Researcher: The site centres on a proline in a short turn between two strands of the target, a DUF4348 domain-containing protein from Dysgonomonas. The binder is an antibody Fv.

The target sequence is: MKTEGISKKKGEDFDSFYSKFMSDAKFQKSRVTFPLKCDISEPGRNLKIIEANDWIPMKVPISQVDRSIYKVKITKTSTVVTHRIYIENSDTDILLKYKLIKGKWYLIYYKSIFL

The starting binder is: VH: DVQLQESGPSLVKPSQTLSLTCSVTGDPRKRPLWSWIRKFPGNRLEYMGYVRVLGQALYNPSLKSRISITRDTSKNQYYLDLNSVTTEDTATYYCANGPDVYWGQGTLVTVSA VL: DIVLTQSPATLSVTPGNSVSLSCRASQSVDNYLHWYQQKSHESPRLLIKFASTLLSGIPSRFSGSGSGTDFTLSINSVETEDFGMYFCQQINYNPVTFGGGTKLEIK

In silico complex, binder last:
């Protein structure tokens, strides 16, 4: 039996999800697990939980982050995608964690440290 | 070393839009957050807001209907637009980065008929 | 909005003496309180972040203390270059707010 015959896991394709997630603010909000666990430390915004009414839409896809300033690390498994944006030797650290839940992708964790 | 320089008009008429540019030079590696702060006559400082790397902005609620803070990373420039100004918007405007570690020298904007 | 009340508004001191500047918040800001110095014709300079953490390059004669609602900036043995305006800033709540400032001047 050849390994080519093993079917892929069923579920929404992450890249297709992510394209819509970043282009449609209502869709984005519908794919966040509220109350969202977070670690946010920014001027005027220090949170461990984001409620749906406090959600501020993300507008810049990871592919458009300025890599002359930021390091970008993406890790992918069949059920978890992690986007990390950081500056070496700096307190700046952003982490977004996505999980495939019952065939659909959701944002389940958001870290944003700007100290 | 990081240098921030505000530029734009020094005089704006009431009801117009105040538009300022912040130009950034030097090592950009410590600039995740771009903010605008203004200092009124009498030394009162007001934090106007900032924009994050993923494009989200957080604004002072008192300015929310009038303010836009944006960036053009290809030009290393950051912008403030403040709509419908009045004489009460007369102030020295500073851009800041990092958060608020590196400040520009400030630019005085007078709102007068 | 969180109101930060700085006192005194003006503080006159002979160089070599020590001073304390007060910042009182209208509600708790935990330790999310910064101190800035602004000399004449200069931009503000961050001195202390998170109530007590001295920034690199700032002389050790500066120190900060307090949490919650009551904060103090202390300058041990004031030097002539220390004269100017001092502002506290809270970053715990939006909008970020500043105190009205304390002017430190030569006696």
């Amino acid at each position: 039996m050849k390994t080519e015959g093993i079917s892929k896991k069923k579920g929404e394709d992450f890249d297709s999800f992510y394209s819509k997630f970043m282009s449609d603010a209502k869709f984005q909000k519908s794919r966040v697990t509220f109350p969202l666990k977070c670690d946010i430390s920014e001027p005027g915004r220090n949170l461990k939980i984001i409620e749906a009414n406090d959600w501020i839409p993300m507008k810049v896809p990871i592919s458009q982050v300025d890599r002359s300033i930021y390091k970008v690390k993406i890790t992918k498994t069949s059920t978890v995608v992690t986007h990390r944006i950081y500056i070496e030797n700096s307190d700046t650290d952003i982490l977004l964690k996505y999980k495939l839940i019952k065939g659909k992708w959701y944002l389940i964790y958001y870290k944003s440290i700007f100290l | 070393d990081v240098q921030l320089q505000e530029s734009g008009p020094s005089l704006v008429k009431p009801s117009q839009t105040l538009s300022l540019t912040c130009s950034v030079t030097g090592d950009p590696r410590k600039r995740p957050l771009w903010s605008w702060i203004r200092k009124f006559p009498g030394n009162r400082l007001e934090y106007m807001g900032y924009v994050r790397v993923l494009g989200q902005a957080l604004y002072n609620p008192s300015l929310k209907s009038r303010i836009s803070i944006t960036r053009d990373t290809s030009k290393n420039q950051y912008y403030l637009d403040l709509n419908s100004v009045t004489t009460e918007d007369t102030a020295t405007y500073y851009c800041a980065n990092g958060p608020d570690v590196y400040w520009g020298q400030g630019t005085l904007v007078t709102v007068s008929a | 909005d969180i109101v930060l009340t700085q006192s005194p508004a003006t503080l006159s001191v002979t160089p070599g003496n020590s001073v304390s500047l007060s910042c009182r918040a209208s509600q708790s800001v935990d330790n999310y309180l910064h101190w800035y110095q602004q000399k004449s014709h200069e931009s503000p300079r961050l001195l202390i972040k998170f109530a007590s953490t001295l920034l690199s390059g700032i002389p050790s004669r500066f120190s900060g203390s307090g949490s919650g609602t009551d904060f103090t900036l202390s300058i041990n043995s004031v030097e002539t270059e220390d004269f100017g305006m001092y502002f506290c800033q809270q970053i715990n709540y939006n909008p970020v707010t500043f105190g009205g400032g304390t002017k430190l001047e030569i006696k």

How do they meet?

Modeller: That proline, P43, is ringed by H:L33, H:Y50, H:P99, L:I91 and L:V96. H: and L: mark the binder's heavy and light chains, target residues have no prefix, and numbering is sequential along each chain. CDR-H2 reaches across to the loop around M58, while CDR-L3 hydrogen-bonds to the backbone of G44. Every structure and every effect on binding here comes from computation, not experiment.

Researcher: Is binding lower or higher after H:L33→Y with H:Y50→F?

Modeller: Predicted binding is essentially the same. H:Y33 touches P43 and F114 as the leucine does. H:F50, lacking the hydroxyl, gives up hydrogen bonds to E42 and the P43 backbone but rests against both residues. Those bonds seem dispensable in this pairing. The starting design remains the parent, the best so far.

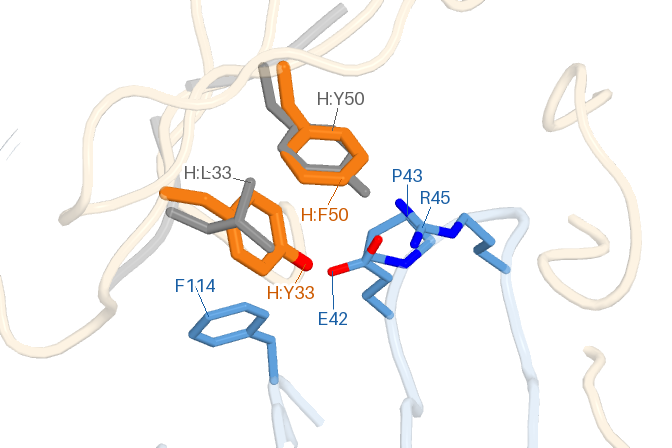
H:Y50→F and H:L33→Y beside E42, P43 and F114, with old side chains gray, new ones orange and target residues blue. In every panel, a dashed line is a polar contact in that particular model; the text goes by what most predictions agree on, which may be fewer bonds.

Researcher: Does H:Y50→L with H:G55→R leave binding better or worse?

Modeller: Worse, by prediction. H:L50 keeps only the contact with P43. H:R55 reaches Y110 and the I56 backbone, but brings its positive charge near R45, and neighbouring H:L54 loses its backbone bonds to K59 and V60. Repulsion and a disturbed loop are plausible causes, though either mutation could be responsible.

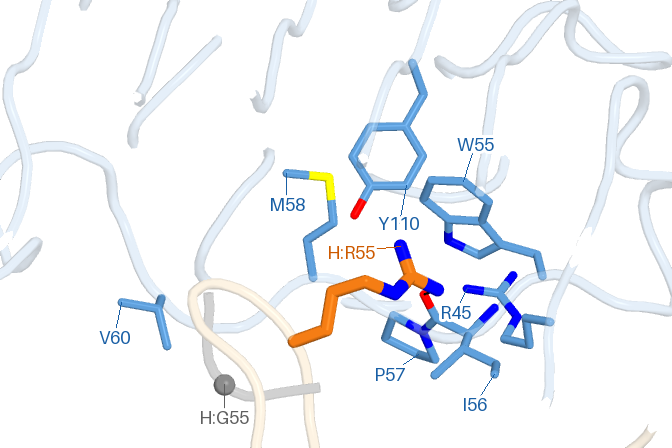
H:G55→R with R45, I56 and Y110.

Researcher: Does binding rise after H:L54→G with L:N92→P?

Modeller: No, it is expected to stay flat. The glycine loses the leucine's contacts with M58 and I85 and its backbone bonds to K59 and V60. L:P92 settles against N46, which the asparagine only grazes, and H:V53 gains F114. Gains may offset losses, and the parent stays.

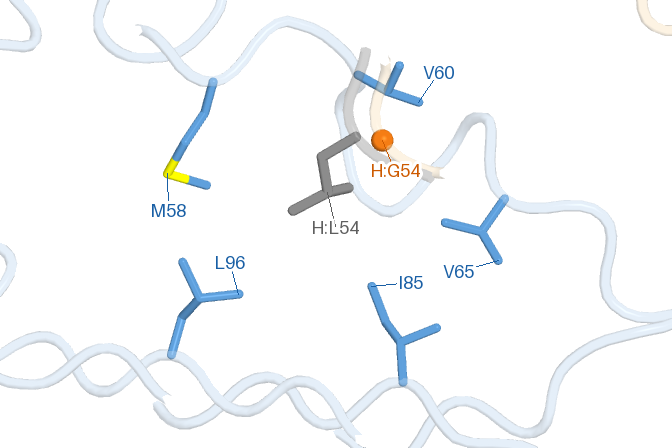
H:L54→G with M58, V60 and I85.

Researcher: What is the net effect of H:L54→I with L:N92→Y?

Modeller: No net effect is predicted. The isoleucine keeps I85 and trades M58 and the backbone bonds for V65, Y70 and I94, so this hydrophobic patch appears to accept more than one arrangement. L:Y92 lies against N46 and adds a backbone hydrogen bond to it. Neither mutation is kept.

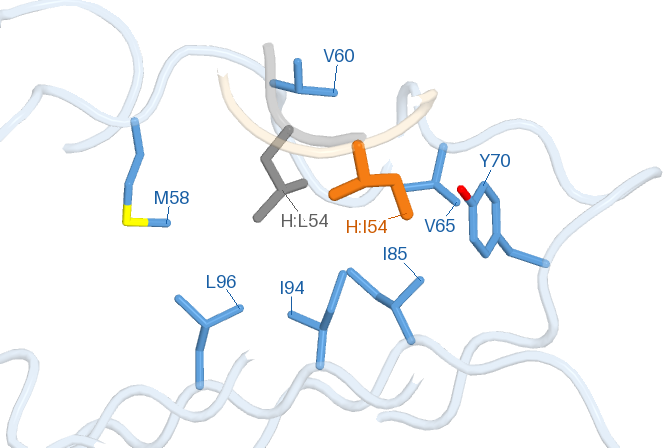
H:L54→I with V65, Y70, I85 and I94.

Researcher: What do H:P28→V and H:Q56→E together do to complex formation?

Modeller: It is predicted to be strongly favoured, and this mutant becomes the parent. H:E56 keeps the glutamine's contacts with I56 and M58 and its hydrogen bond to Y110, to which H:R52 now also bonds. H:V28 has no steady contact, where the proline brushes S68 and I69. These small shifts hardly explain so large a gain, and this mutant alone cannot apportion the credit.

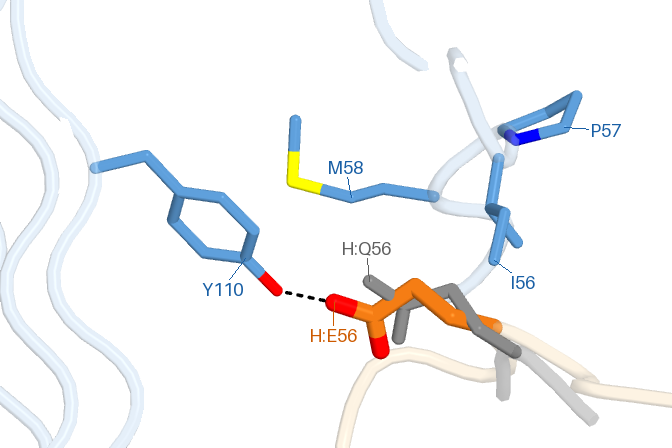
H:Q56→E with I56, M58 and Y110.

Researcher: How does H:P32→L alter recognition of the target?

Modeller: Modelled recognition worsens. The leucine keeps the proline's contacts with T92 and F114 and adds Y70 and I87, so lost contact is not the explanation. Proline's ring may hold CDR-H1 in a useful shape that the more flexible leucine cannot.

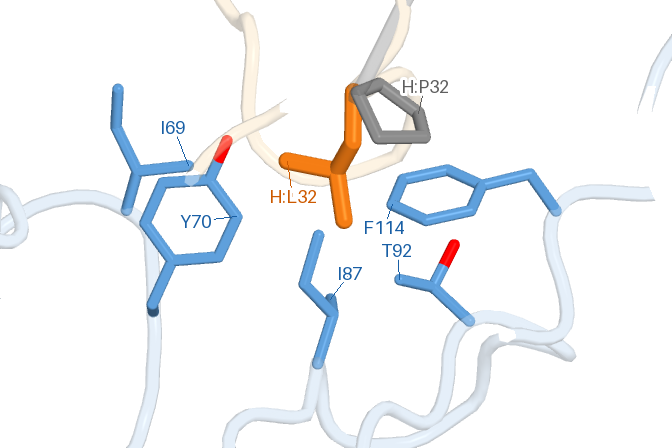
H:P32→L with Y70, I87, T92 and F114.

Researcher: Is binding lower or higher after the reversion H:V28→P?

Modeller: Lower, in the prediction. The proline merely skims I69, the valine has no steady partner, and L:Y32 loses N46 elsewhere. Since H:E56 is still present, the valine evidently contributes to the earlier gain, perhaps through loop shape. It stays.

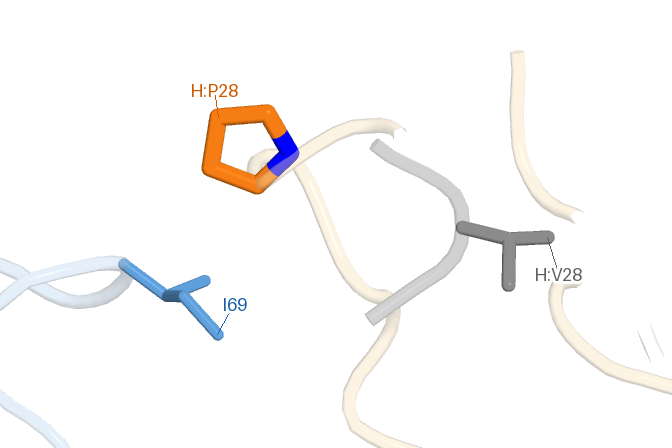
H:V28→P near I69, with the old binder laid onto the new pose.

Researcher: Does L:V96→A leave binding better or worse?

Modeller: It is computed to be worse. Valine touches P43, whereas alanine makes no steady contact, and H:Y50 also loses its bond to the P43 backbone. The shorter side chain probably leaves a gap beside the proline ring.

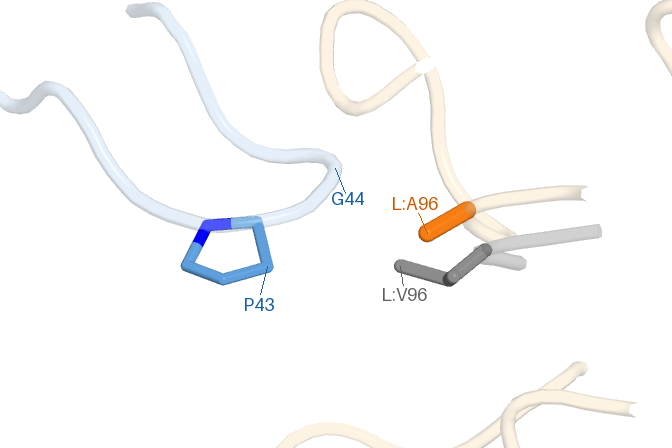
L:V96→A with P43 and G44.

Researcher: Does binding rise after H:G55→A?

Modeller: No, predicted binding falls steeply. Both residues only graze the target near P57, but with alanine, H:L54 and H:E56 lose M58, and H:R52 loses its bond to Y110. Glycine allows backbone angles and close approaches that other residues resist, so even a methyl group may distort this turn. That would also fit the earlier mutant carrying arginine here.

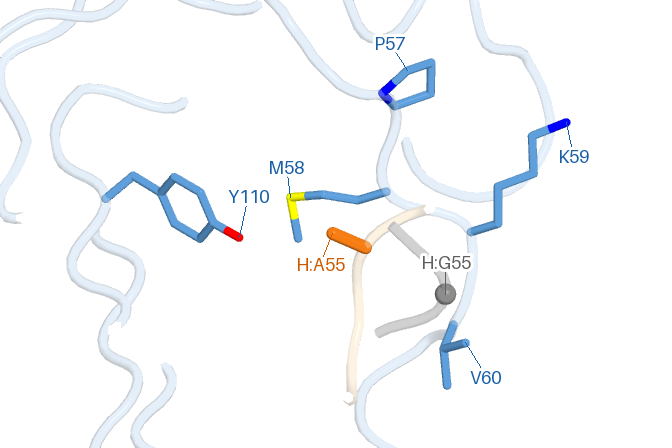
H:G55→A with P57, M58 and Y110.

Researcher: What is the net effect of L:V96→L?

Modeller: A predicted gain, making this mutant the parent. Leucine touches P43 just as valine does, while a few contacts elsewhere lapse, including that of L:I91 with P43. The order of alanine, valine and leucine suggests that a larger nonpolar side chain fills the space beside the proline better.

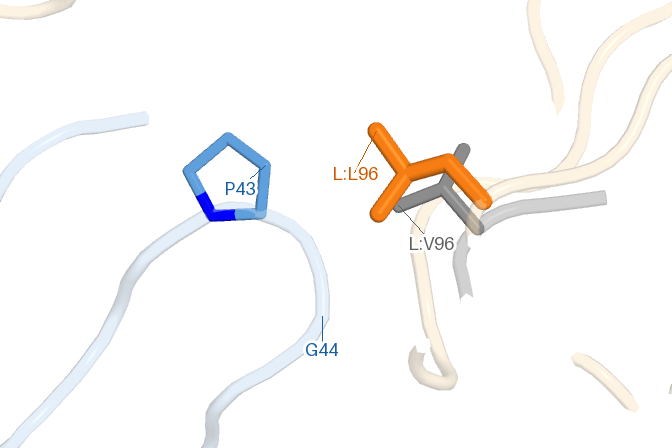
L:V96→L with P43 and G44.

Researcher: What does L:Y32→R do to complex formation?

Modeller: The prediction leaves it about unaffected. In the current parent the tyrosine leans on L115. The arginine instead hydrogen-bonds to N46, and L:I91 regains P43. It looks like an even exchange of nonpolar for polar contact, and the tyrosine stays.

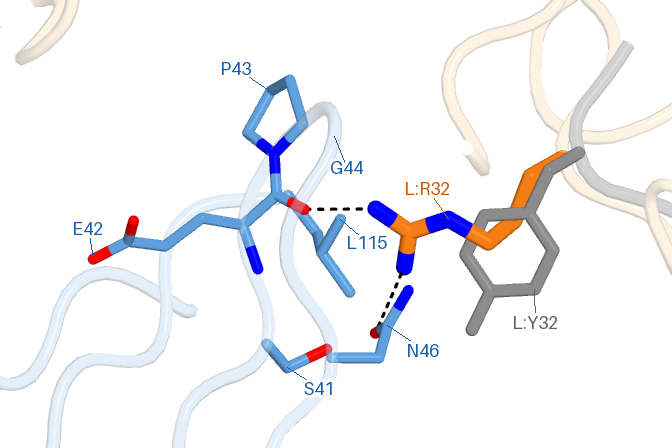
L:Y32→R with N46 and L115.

Researcher: How does H:E56→V alter recognition?

Modeller: Recognition is predicted to improve, and this mutant is the new parent. Valine keeps the M58 contact but cannot hydrogen-bond to Y110. Elsewhere H:P32 gains I87 and H:L58 gains G44. A compact nonpolar group may suit the methionine better than a carboxylate, which is costly to strip of water.

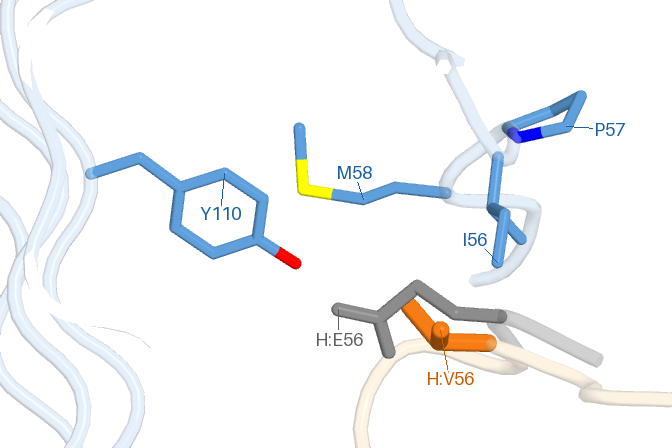
H:E56→V with M58 and Y110.

Researcher: Is binding lower or higher after H:R52→E with H:L54→I?

Modeller: It is expected to be lower. H:R52 forms a salt bridge with E42 and hydrogen bonds to Y110 and S112. Glutamate loses all of these and sets a negative charge beside E42, keeping only the F114 contact. H:I54 retains M58 and the backbone bonds, exchanging I85 for I94. Charge reversal is the likelier cause, as isoleucine appears in an earlier neutral mutant, but neither mutation is tested alone.

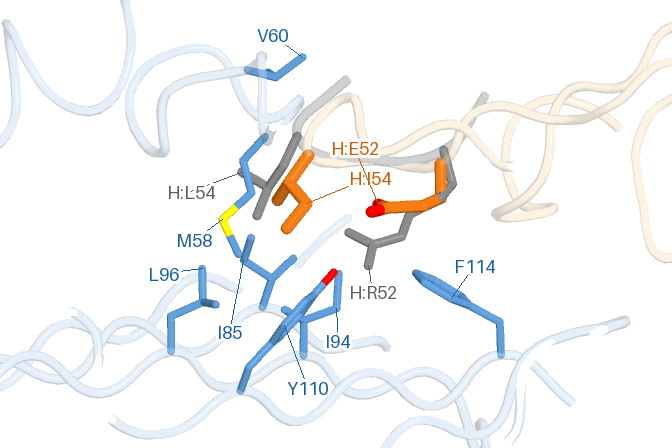
H:L54→I and H:R52→E with M58, I85, I94, Y110 and F114.

Researcher: Does H:V28→L with H:L33→Y leave binding better or worse?

Modeller: Neither; modelled binding looks about equal. The valine touches I69 in this parent, and the leucine does too. H:Y33 keeps P43 but loses F114, and H:P32 slips from Y70 and I87. The extra bulk brings no apparent benefit, so the parent stands.

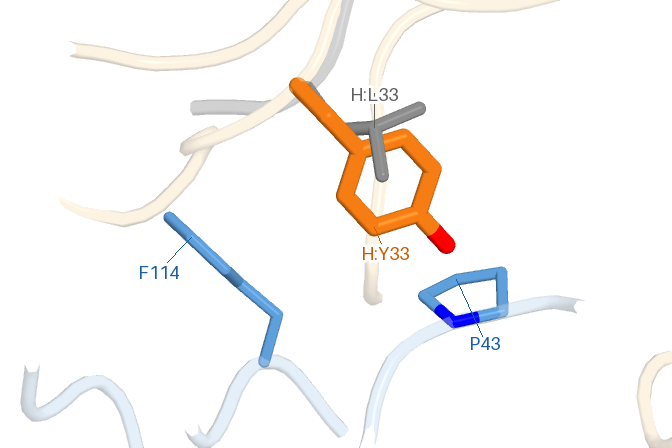
H:L33→Y with P43 and F114.

Researcher: Does binding rise after L:N92→S?

Modeller: No, it stays flat in the prediction. The asparagine hydrogen-bonds to N46, while the shorter serine only brushes G44, R45 and N46. That bond seems to be worth little, perhaps because water can replace it. The asparagine stays.

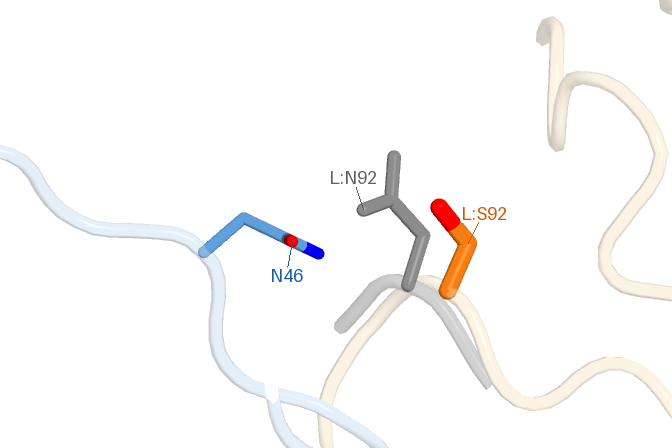
L:N92→S with N46.

Researcher: Which design comes out best overall?

Modeller: The one carrying H:P28→V, H:Q56→V and L:V96→L. It is predicted to bind far better than the start, with a confidently modelled interface.

Its sequence is: VH: DVQLQESGPSLVKPSQTLSLTCSVTGDVRKRPLWSWIRKFPGNRLEYMGYVRVLGVALYNPSLKSRISITRDTSKNQYYLDLNSVTTEDTATYYCANGPDVYWGQGTLVTVSA VL: DIVLTQSPATLSVTPGNSVSLSCRASQSVDNYLHWYQQKSHESPRLLIKFASTLLSGIPSRFSGSGSGTDFTLSINSVETEDFGMYFCQQINYNPLTFGGGTKLEIK

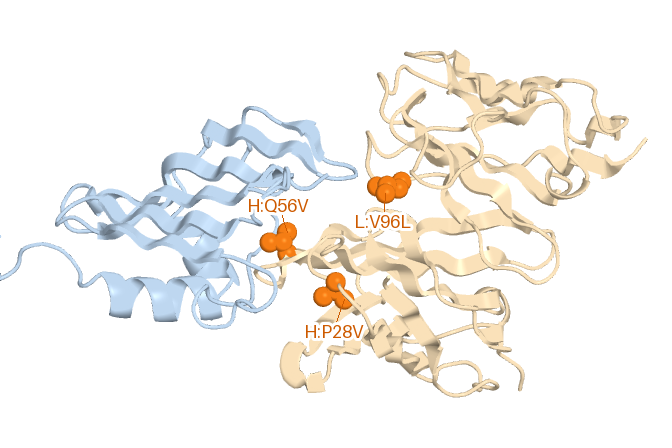
The whole final complex, with the target pale blue, the binder pale orange and side chains that differ from the start as orange spheres.

Researcher: So what does this target want from a binder?

Modeller: The predictions favour a nonpolar enclosure for P43, formed by H:L33, H:Y50 and L:L96, with leucine preferred over valine or alanine at L:96. Beside it, L:I91 and L:N94 bond to the G44 backbone. In CDR-H2 they favour arginine at H:52 facing E42, Y110 and S112, glycine at H:55, and valine at H:56 against M58. H:L54 covers M58 and I85, though replacements there are tolerated in some paired mutants. In CDR-H1 they favour proline at H:32 against Y70, I87 and F114, and an aliphatic residue at H:28 near I69.

The changes to avoid are a side chain at H:55, a smaller one at L:96, proline at H:28, leucine at H:32 and, probably, a negative charge facing E42. L:32 and L:92 look permissive, and adding a contact or hydrogen bond does not by itself raise predicted binding.